User: The target is the conjugative transposon protein TraN from Bacteroidales: MRFCVTNIFVDNDILLFRFGLHNRSQIGYTIDFIRFYIQDAKKRKKTAVQQLEQQPLFSFNRPEEVAALSSCDFTVALPKFTIPDKKVLIIEIQERNGGRHFYYKLKNKQLINAEILFPEIVGKP

The starting design is a 79-residue minibinder: MELYRKHINAKNFEKVILKLKGKNVRLRIITFDKKTGETTELLFESKLPAEKVELFAKTIIKFHMKVYGATEITITQIN

Backbone model:
């Protein structure tokens, strides 16, 4: 299983995260949930990690299951935000009734370089 | 009731969005194979309540036009 961010787009006050989920195994992958949360970039040793969750607005092309030896391309949209200094965005995906869980770390630089969704004249994918 | 079923592009996009305002709709986004002109592929279909239409329909349509080359939409008003 491989989980990646293919593209990040911005349109007005909406961020669009385009994902690839590649199942190289013989066992289908059912998405339980996907979470987005901001936390400190450095792990804290004395206190619980504080997480600021970002709630998705909508998603599309998300499959119920990624079949064995198959891939999917889906998108999740969130309200526009930026990542404070010394913090990162964590994107977590978990398997339903399984243990194949993934975490993707994203820094503000990647977020602010998001491609403007429209118009096409100047931008490219 | 079918509100809109036509080719969509950068020039007519805003007019399409205005027709959706305040309505609960089913939005279908389609592309055609230019080589055949006959083949259609359904890229997206969802029911959108009026609130989500007003907030998100514009972005959903733009994304499919840019990323997947969407050429046509069908919009049906629902209760």
């Amino acid at each position: 299983m491989r989980f990646c961010v293919t593209n990040i787009f911005v349109d007005n006050d909406i961020l669009l995260f385009r994902f690839g989920l590649h199942n190289r195994s013989q066992i289908g992958y059912t998405i339980d949930f996907i979470r987005f949360y901001i936390q400190d970039a450095k792990k804290r040793k004395k206190t619980a990690v504080q997480q600021l969750e970002q709630q998705p607005l909508f998603s599309f092309n998300r499959p119920e299951e990624v079949a064995a030896l198959s891939s999917c391309d889906f998108t999740v949209a969130l309200p526009k935000f930026t990542i404070p200094d010394k913090k990162v965005l964590i994107i977590e995906i978990q398997e339903r009734n399984g243990g194949r869980h993934f975490y993707y770390k994203l820094k503000n630089k990647q977020l602010i370089n998001a491609e403007i969704l429209f118009p096409e004249i100047v931008g490219k994918p | 009731m079918e509100l809109y079923r036509k080719h969509i592009n950068a020039k007519n996009f805003e007019k399409v969005i205005l027709k959706l305002k305040g309505k609960n709709v089913r939005l279908r986004i389609i592309t055609f194979d230019k080589k055949t002109g006959e083949t259609t592929e359904l890229l997206f279909e969802s029911k959108l309540p009026a609130e989500k239409v007003e907030l998100f329909a514009k972005t959903i349509i733009k994304f499919h036009m840019k990323v997947y080359g969407a050429t046509e939409i069908t919009i049906t008003q629902i209760n």

How does it sit on the target?

Advisor: Every structure and binding outcome here is computed rather than measured. The binder lays its helix across the target's strands. Binder Phe56 rests on target Ile14, Leu57 and Phe58, while binder Phe44, Ile60 and His64 gather around target Phe60. Binder Phe63 lies among target Phe9, Leu16, Arg18, Phe60, Thr75 and Leu117. Binder Thr59 and Lys62 make polar contacts with target Asp11, and binder Lys66 pairs with target Glu115.

User: What does F56L/I60F do?

Advisor: It is predicted to weaken binding. Binder Leu56 keeps the same neighbors, but the new ring at position 60 touches only target Phe60, whereas isoleucine also reached Phe58. The ring may fit poorly, though the trial cannot separate the swaps. The start remains the parent, the best design so far.

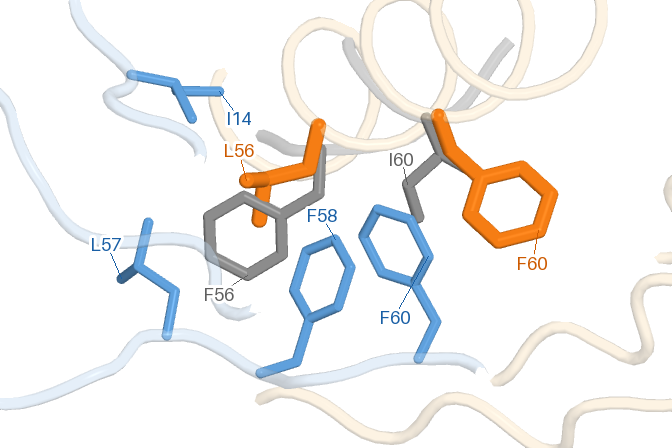
F56L/I60F, with old side chains gray, new ones orange, and target Ile14, Leu57, Phe58 and Phe60 blue. In every panel, a dashed line is a polar contact in that particular model; only those that persist from model to model count as bonds in the text.

User: And F56Y/V67S?

Advisor: Computed binding goes down. Binder Tyr56 covers the same patch as phenylalanine, but small, polar Ser67 gives up valine's packing against target Phe9 and Arg18. That lost cover is a plausible cause, although the tyrosine could contribute.

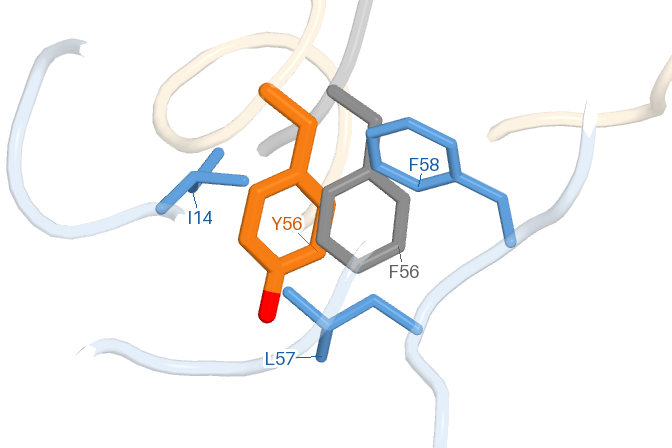
F56Y beside target Ile14, Leu57 and Phe58.

User: What about E41T/T76I?

Advisor: This design is predicted to bind far better and becomes the parent. Neither position has a lasting target contact, before or after. Elsewhere, binder His64 gains a hydrogen bond to target Asn61, and binder Phe44 moves from target Phe60 to Phe58. Threonine and isoleucine both suit strands and may steady the binder's sheet, but the contacts do not explain so large a gain.

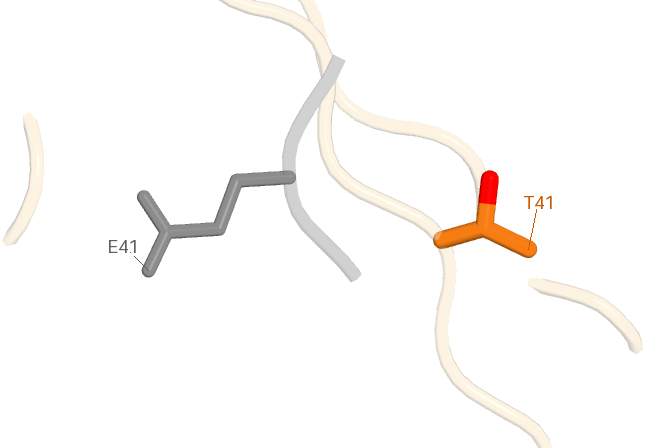
E41T, with the old binder laid onto the new pose and no target residue near enough to draw.

User: How does T59N/F63V compare?

Advisor: It is expected to be a far weaker binder than the new parent. Binder Asn59 still hydrogen-bonds to target Asp11, but Val63 reaches only target Leu16, where the ring spanned Phe9, Arg18, Phe60, Thr75 and Leu117. The pose also shifts. Valine is probably too small for that broad surface, though Asn59 changes its packing too.

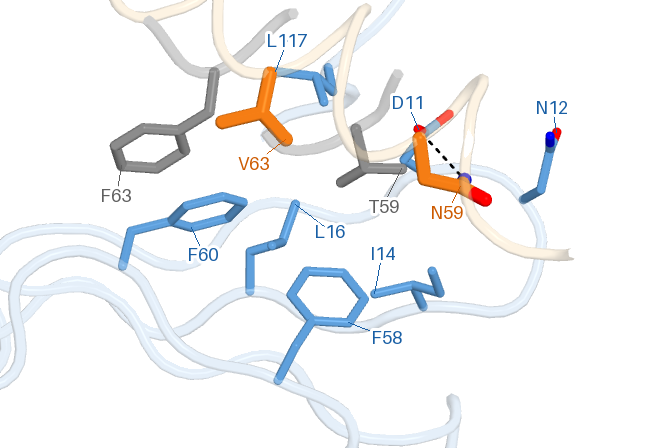
T59N/F63V among target Asp11, Ile14, Leu16, Phe58, Phe60 and Leu117.

User: What happens with F44R/K62Q?

Advisor: Computed binding drops sharply. Binder Arg44 loses the ring's contact with target Phe58, and neutral Gln62 loses the salt bridge to target Asp11, touching only Phe118. Binder Thr59 lets go of that aspartate as well. Either the nonpolar or the polar losses could be responsible.

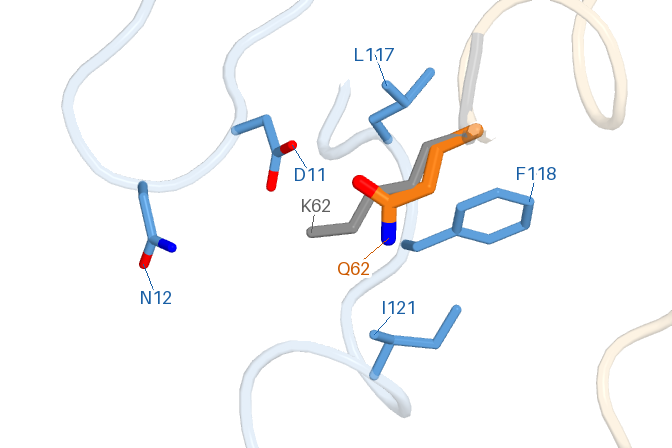
K62Q near target Asp11, Asn12, Leu117, Phe118 and Ile121.

User: And E14Y/I60V?

Advisor: The calculation disfavors it. Binder Tyr14 adds target Phe118 to the existing contact with Ile121, and binder Val60 still meets target Phe58 and Phe60. The shorter valine might pack less snugly, but the contacts offer no clear explanation.

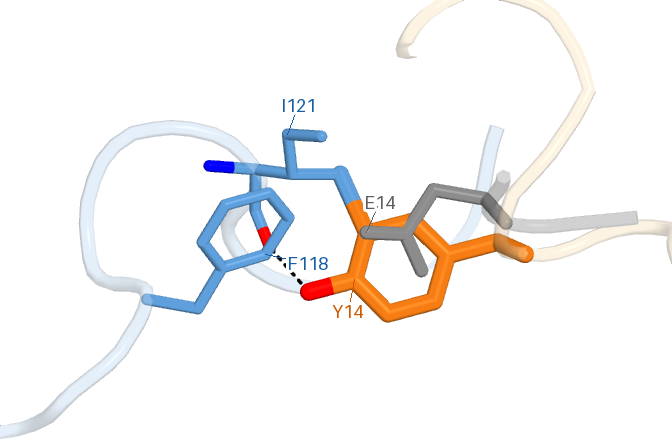
E14Y beside target Phe118 and Ile121.

User: What does F56L/H64L give?

Advisor: It is predicted to strengthen binding, and both swaps pass into the parent. Binder Leu56 keeps target Ile14 and Phe58 but loses Leu57. Binder Leu64 stays against target Phe60 without histidine's hydrogen bond to target Asn61, which now bonds to the backbone of binder Leu43. Leucine may suit the aromatic neighbor and let the strands pair, although neither swap is tested alone.

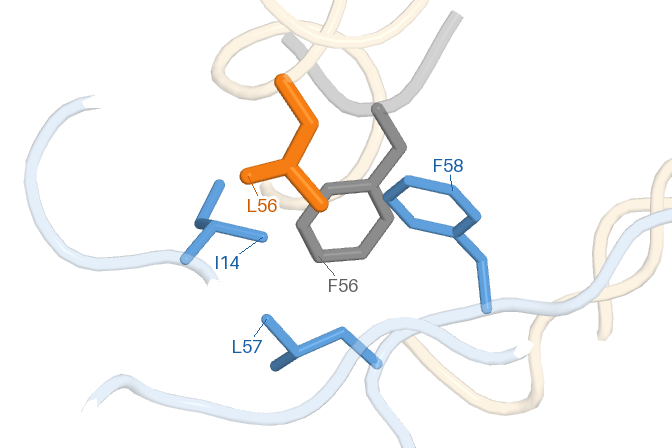
F56L against target Ile14, Leu57 and Phe58.

User: How about E14L/K62I?

Advisor: This variant is predicted to bind worse. Binder position 14 has no stable contact with either side chain. Binder Ile62 lies against target Leu117, Phe118 and Pro119 but cannot form lysine's salt bridge to Asp11. The extra nonpolar contact seems a poor replacement for that polar link.

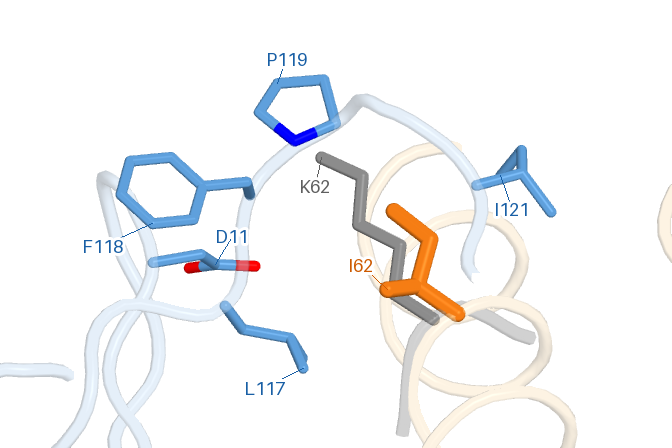
K62I near target Asp11, Leu117, Phe118, Pro119 and Ile121.

User: What about K11A/K66E?

Advisor: Computed binding is about unchanged, so the parent stays. Binder position 11 is off the interface either way. Binder Glu66 replaces a salt bridge to target Glu115 with a nearby like charge, yet still rests on target Phe9 and Leu117. This suggests that the charge pair contributes little.

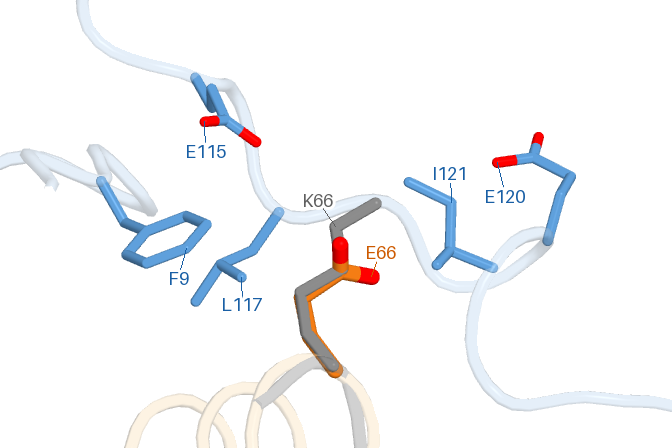
K66E with target Phe9, Glu115, Leu117, Glu120 and Ile121.

User: And R26K/I60M?

Advisor: The calculation has no real preference between this and the parent. Binder position 26 stays clear of the target, while Met60 trades isoleucine's contact with target Phe58 for one with Phe60. A flexible nonpolar chain appears acceptable here.

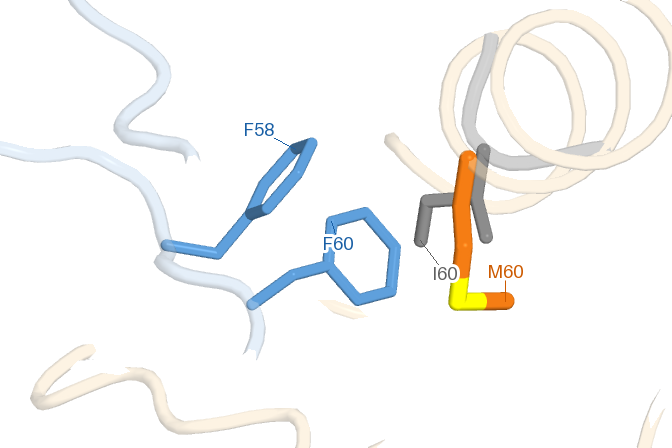
I60M beside target Phe58 and Phe60.

User: What comes of L42K/I60F?

Advisor: It is expected to be a weaker binder. Binder Lys42 touches target Phe60 and Asn61 as leucine did. The ring at binder position 60 reaches target Phe60 as well as Phe58, while binder Phe44 loses target Phe60 and binder Leu43 loses a hydrogen bond to target Asn61. Crowding by the ring would fit both trials containing I60F, but a charge beside this nonpolar patch may also cost something.

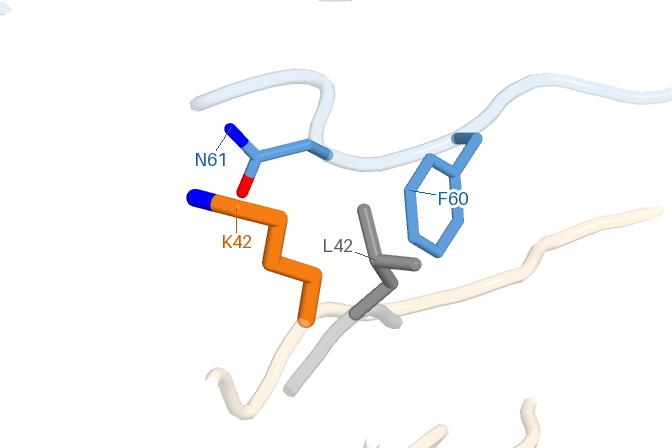
L42K next to target Phe60 and Asn61.

User: How does R26K/L43I fare?

Advisor: Predicted binding holds level. Binder Lys26 makes no steady contact, and Ile43 preserves the hydrogen bonds to target Asn61. Those use the binder's backbone, which probably explains why the side chain can change.

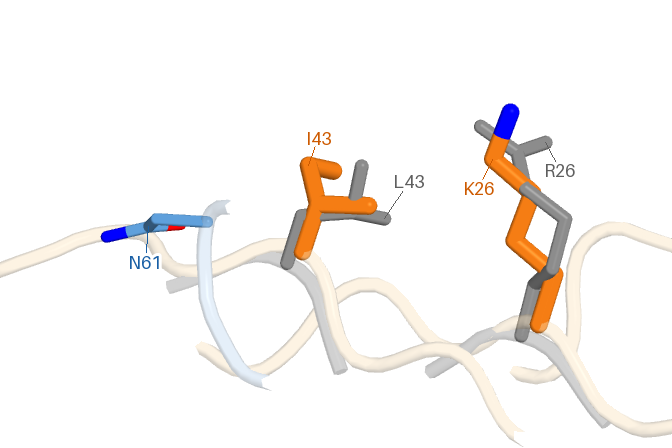
R26K/L43I, shown with target Asn61.

User: And E45S/K62H?

Advisor: It is predicted to bind about as well as the parent. Binder Ser45 keeps the backbone hydrogen bond to target Ser59. Binder His62 still touches target Leu117 and replaces the salt bridge to Asp11 with a hydrogen bond. Glutamine and isoleucine both lost that aspartate, so keeping a polar link may matter more than carrying a full charge.

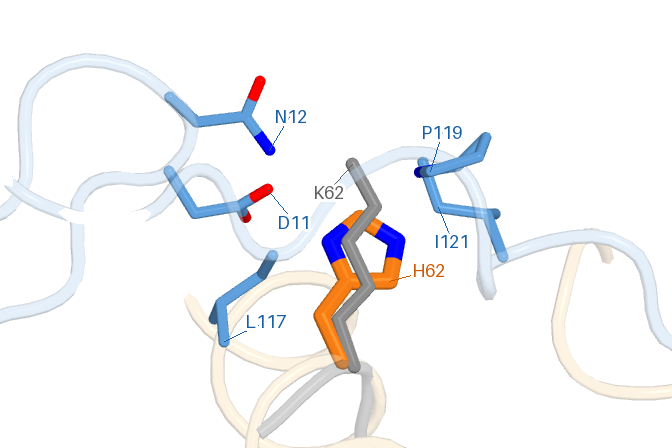
K62H near target Asp11, Asn12, Leu117, Pro119 and Ile121.

User: What does F13Y/F63Y do?

Advisor: Computed binding hardly moves. Binder Tyr13 picks up target Pro119. Binder Tyr63 retains phenylalanine's packing and adds a hydrogen bond to target Thr75. The ring seems to be the useful part, with no evident benefit from the hydroxyl.

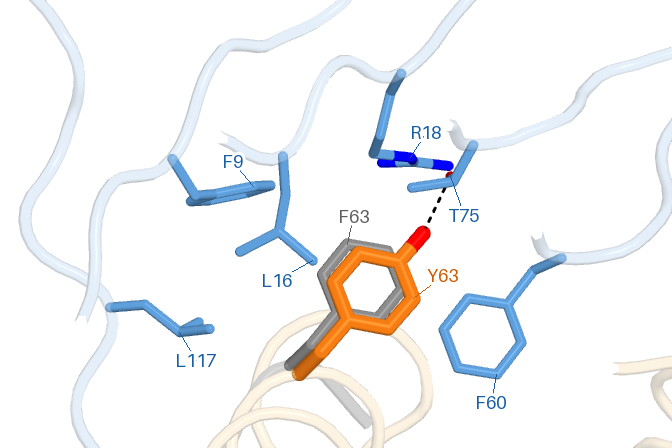
F63Y among target Phe9, Leu16, Arg18, Phe60, Thr75 and Leu117.

User: What about L42F/L56F?

Advisor: The pair is neither favored nor disfavored by the calculation. Binder Phe42 keeps target Phe60 and Asn61, and binder Phe56 regains target Leu57. Since restoring that ring makes little apparent difference, H64L may be the more important half of F56L/H64L, though L42F clouds the comparison.

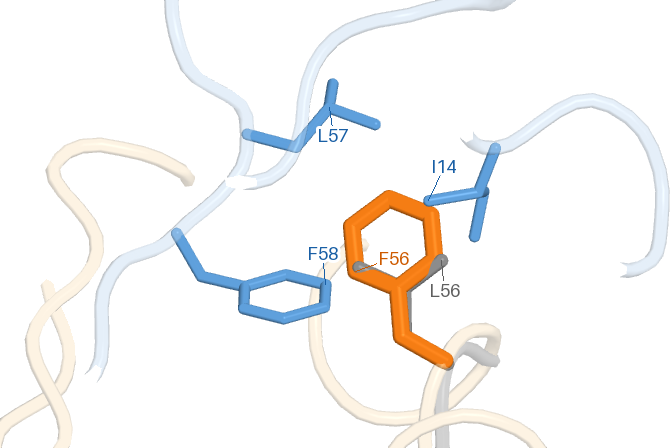
L56F against target Ile14, Leu57 and Phe58.

User: And F13Y/T41V?

Advisor: Expected binding stays about the same. Binder Tyr13 again gains target Pro119, while Val41 loses threonine's glancing contact with target Asn61. Threonine's hydroxyl therefore looks dispensable at this position.

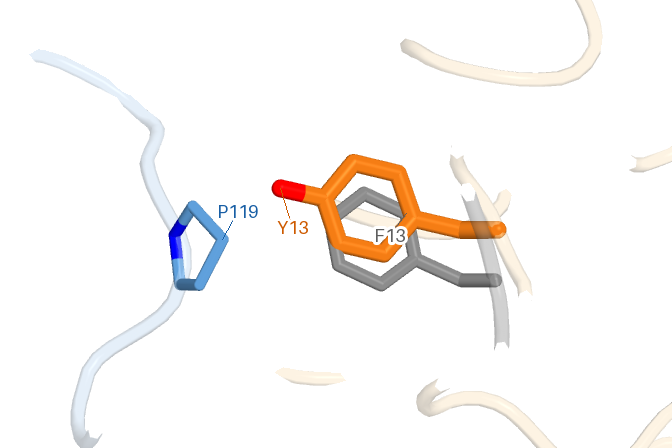
F13Y beside target Pro119.

User: Which design ranks best overall?

Advisor: The parent carrying E41T/F56L/H64L/T76I, which has a confidently modelled interface and is predicted to bind far better than the start: MELYRKHINAKNFEKVILKLKGKNVRLRIITFDKKTGETTTLLFESKLPAEKVELLAKTIIKFLMKVYGATEITIIQIN

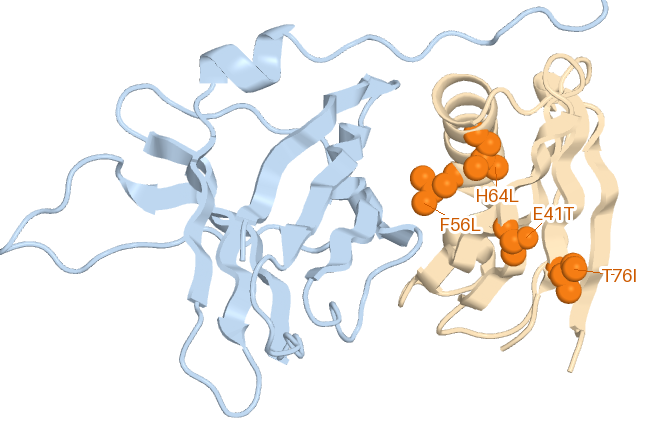
The final complex, with the target pale blue, the binder pale orange and side chains that differ from the start as orange spheres.

User: What does this target want from a binder?

Advisor: The predictions favor a helix with a nonpolar face over the target's strands, beside a binder strand whose backbone at positions 43 and 45 pairs with target Asn61 and Ser59. Because the swaps come in pairs, preferences at single positions are inferences.

On the binder, the favored pattern is an aromatic ring at 63, leucine or phenylalanine at 42 and 56, and isoleucine or methionine at 60. Binder Phe44 and Leu64 help cover the patch around target Phe58 and Phe60, and binder Val67 covers target Phe9 and Arg18. Target Asp11 is best met by binder Thr59 with lysine or histidine at 62, whereas the charge at binder 66 seems to matter little. Away from the main contacts, threonine or valine at binder 41 together with Ile76 is favored.

The predictions advise against binders that shrink the ring at 63, lose the polar link to target Asp11, put phenylalanine or valine at 60, or bring charged or polar side chains to 42, 44 or 67.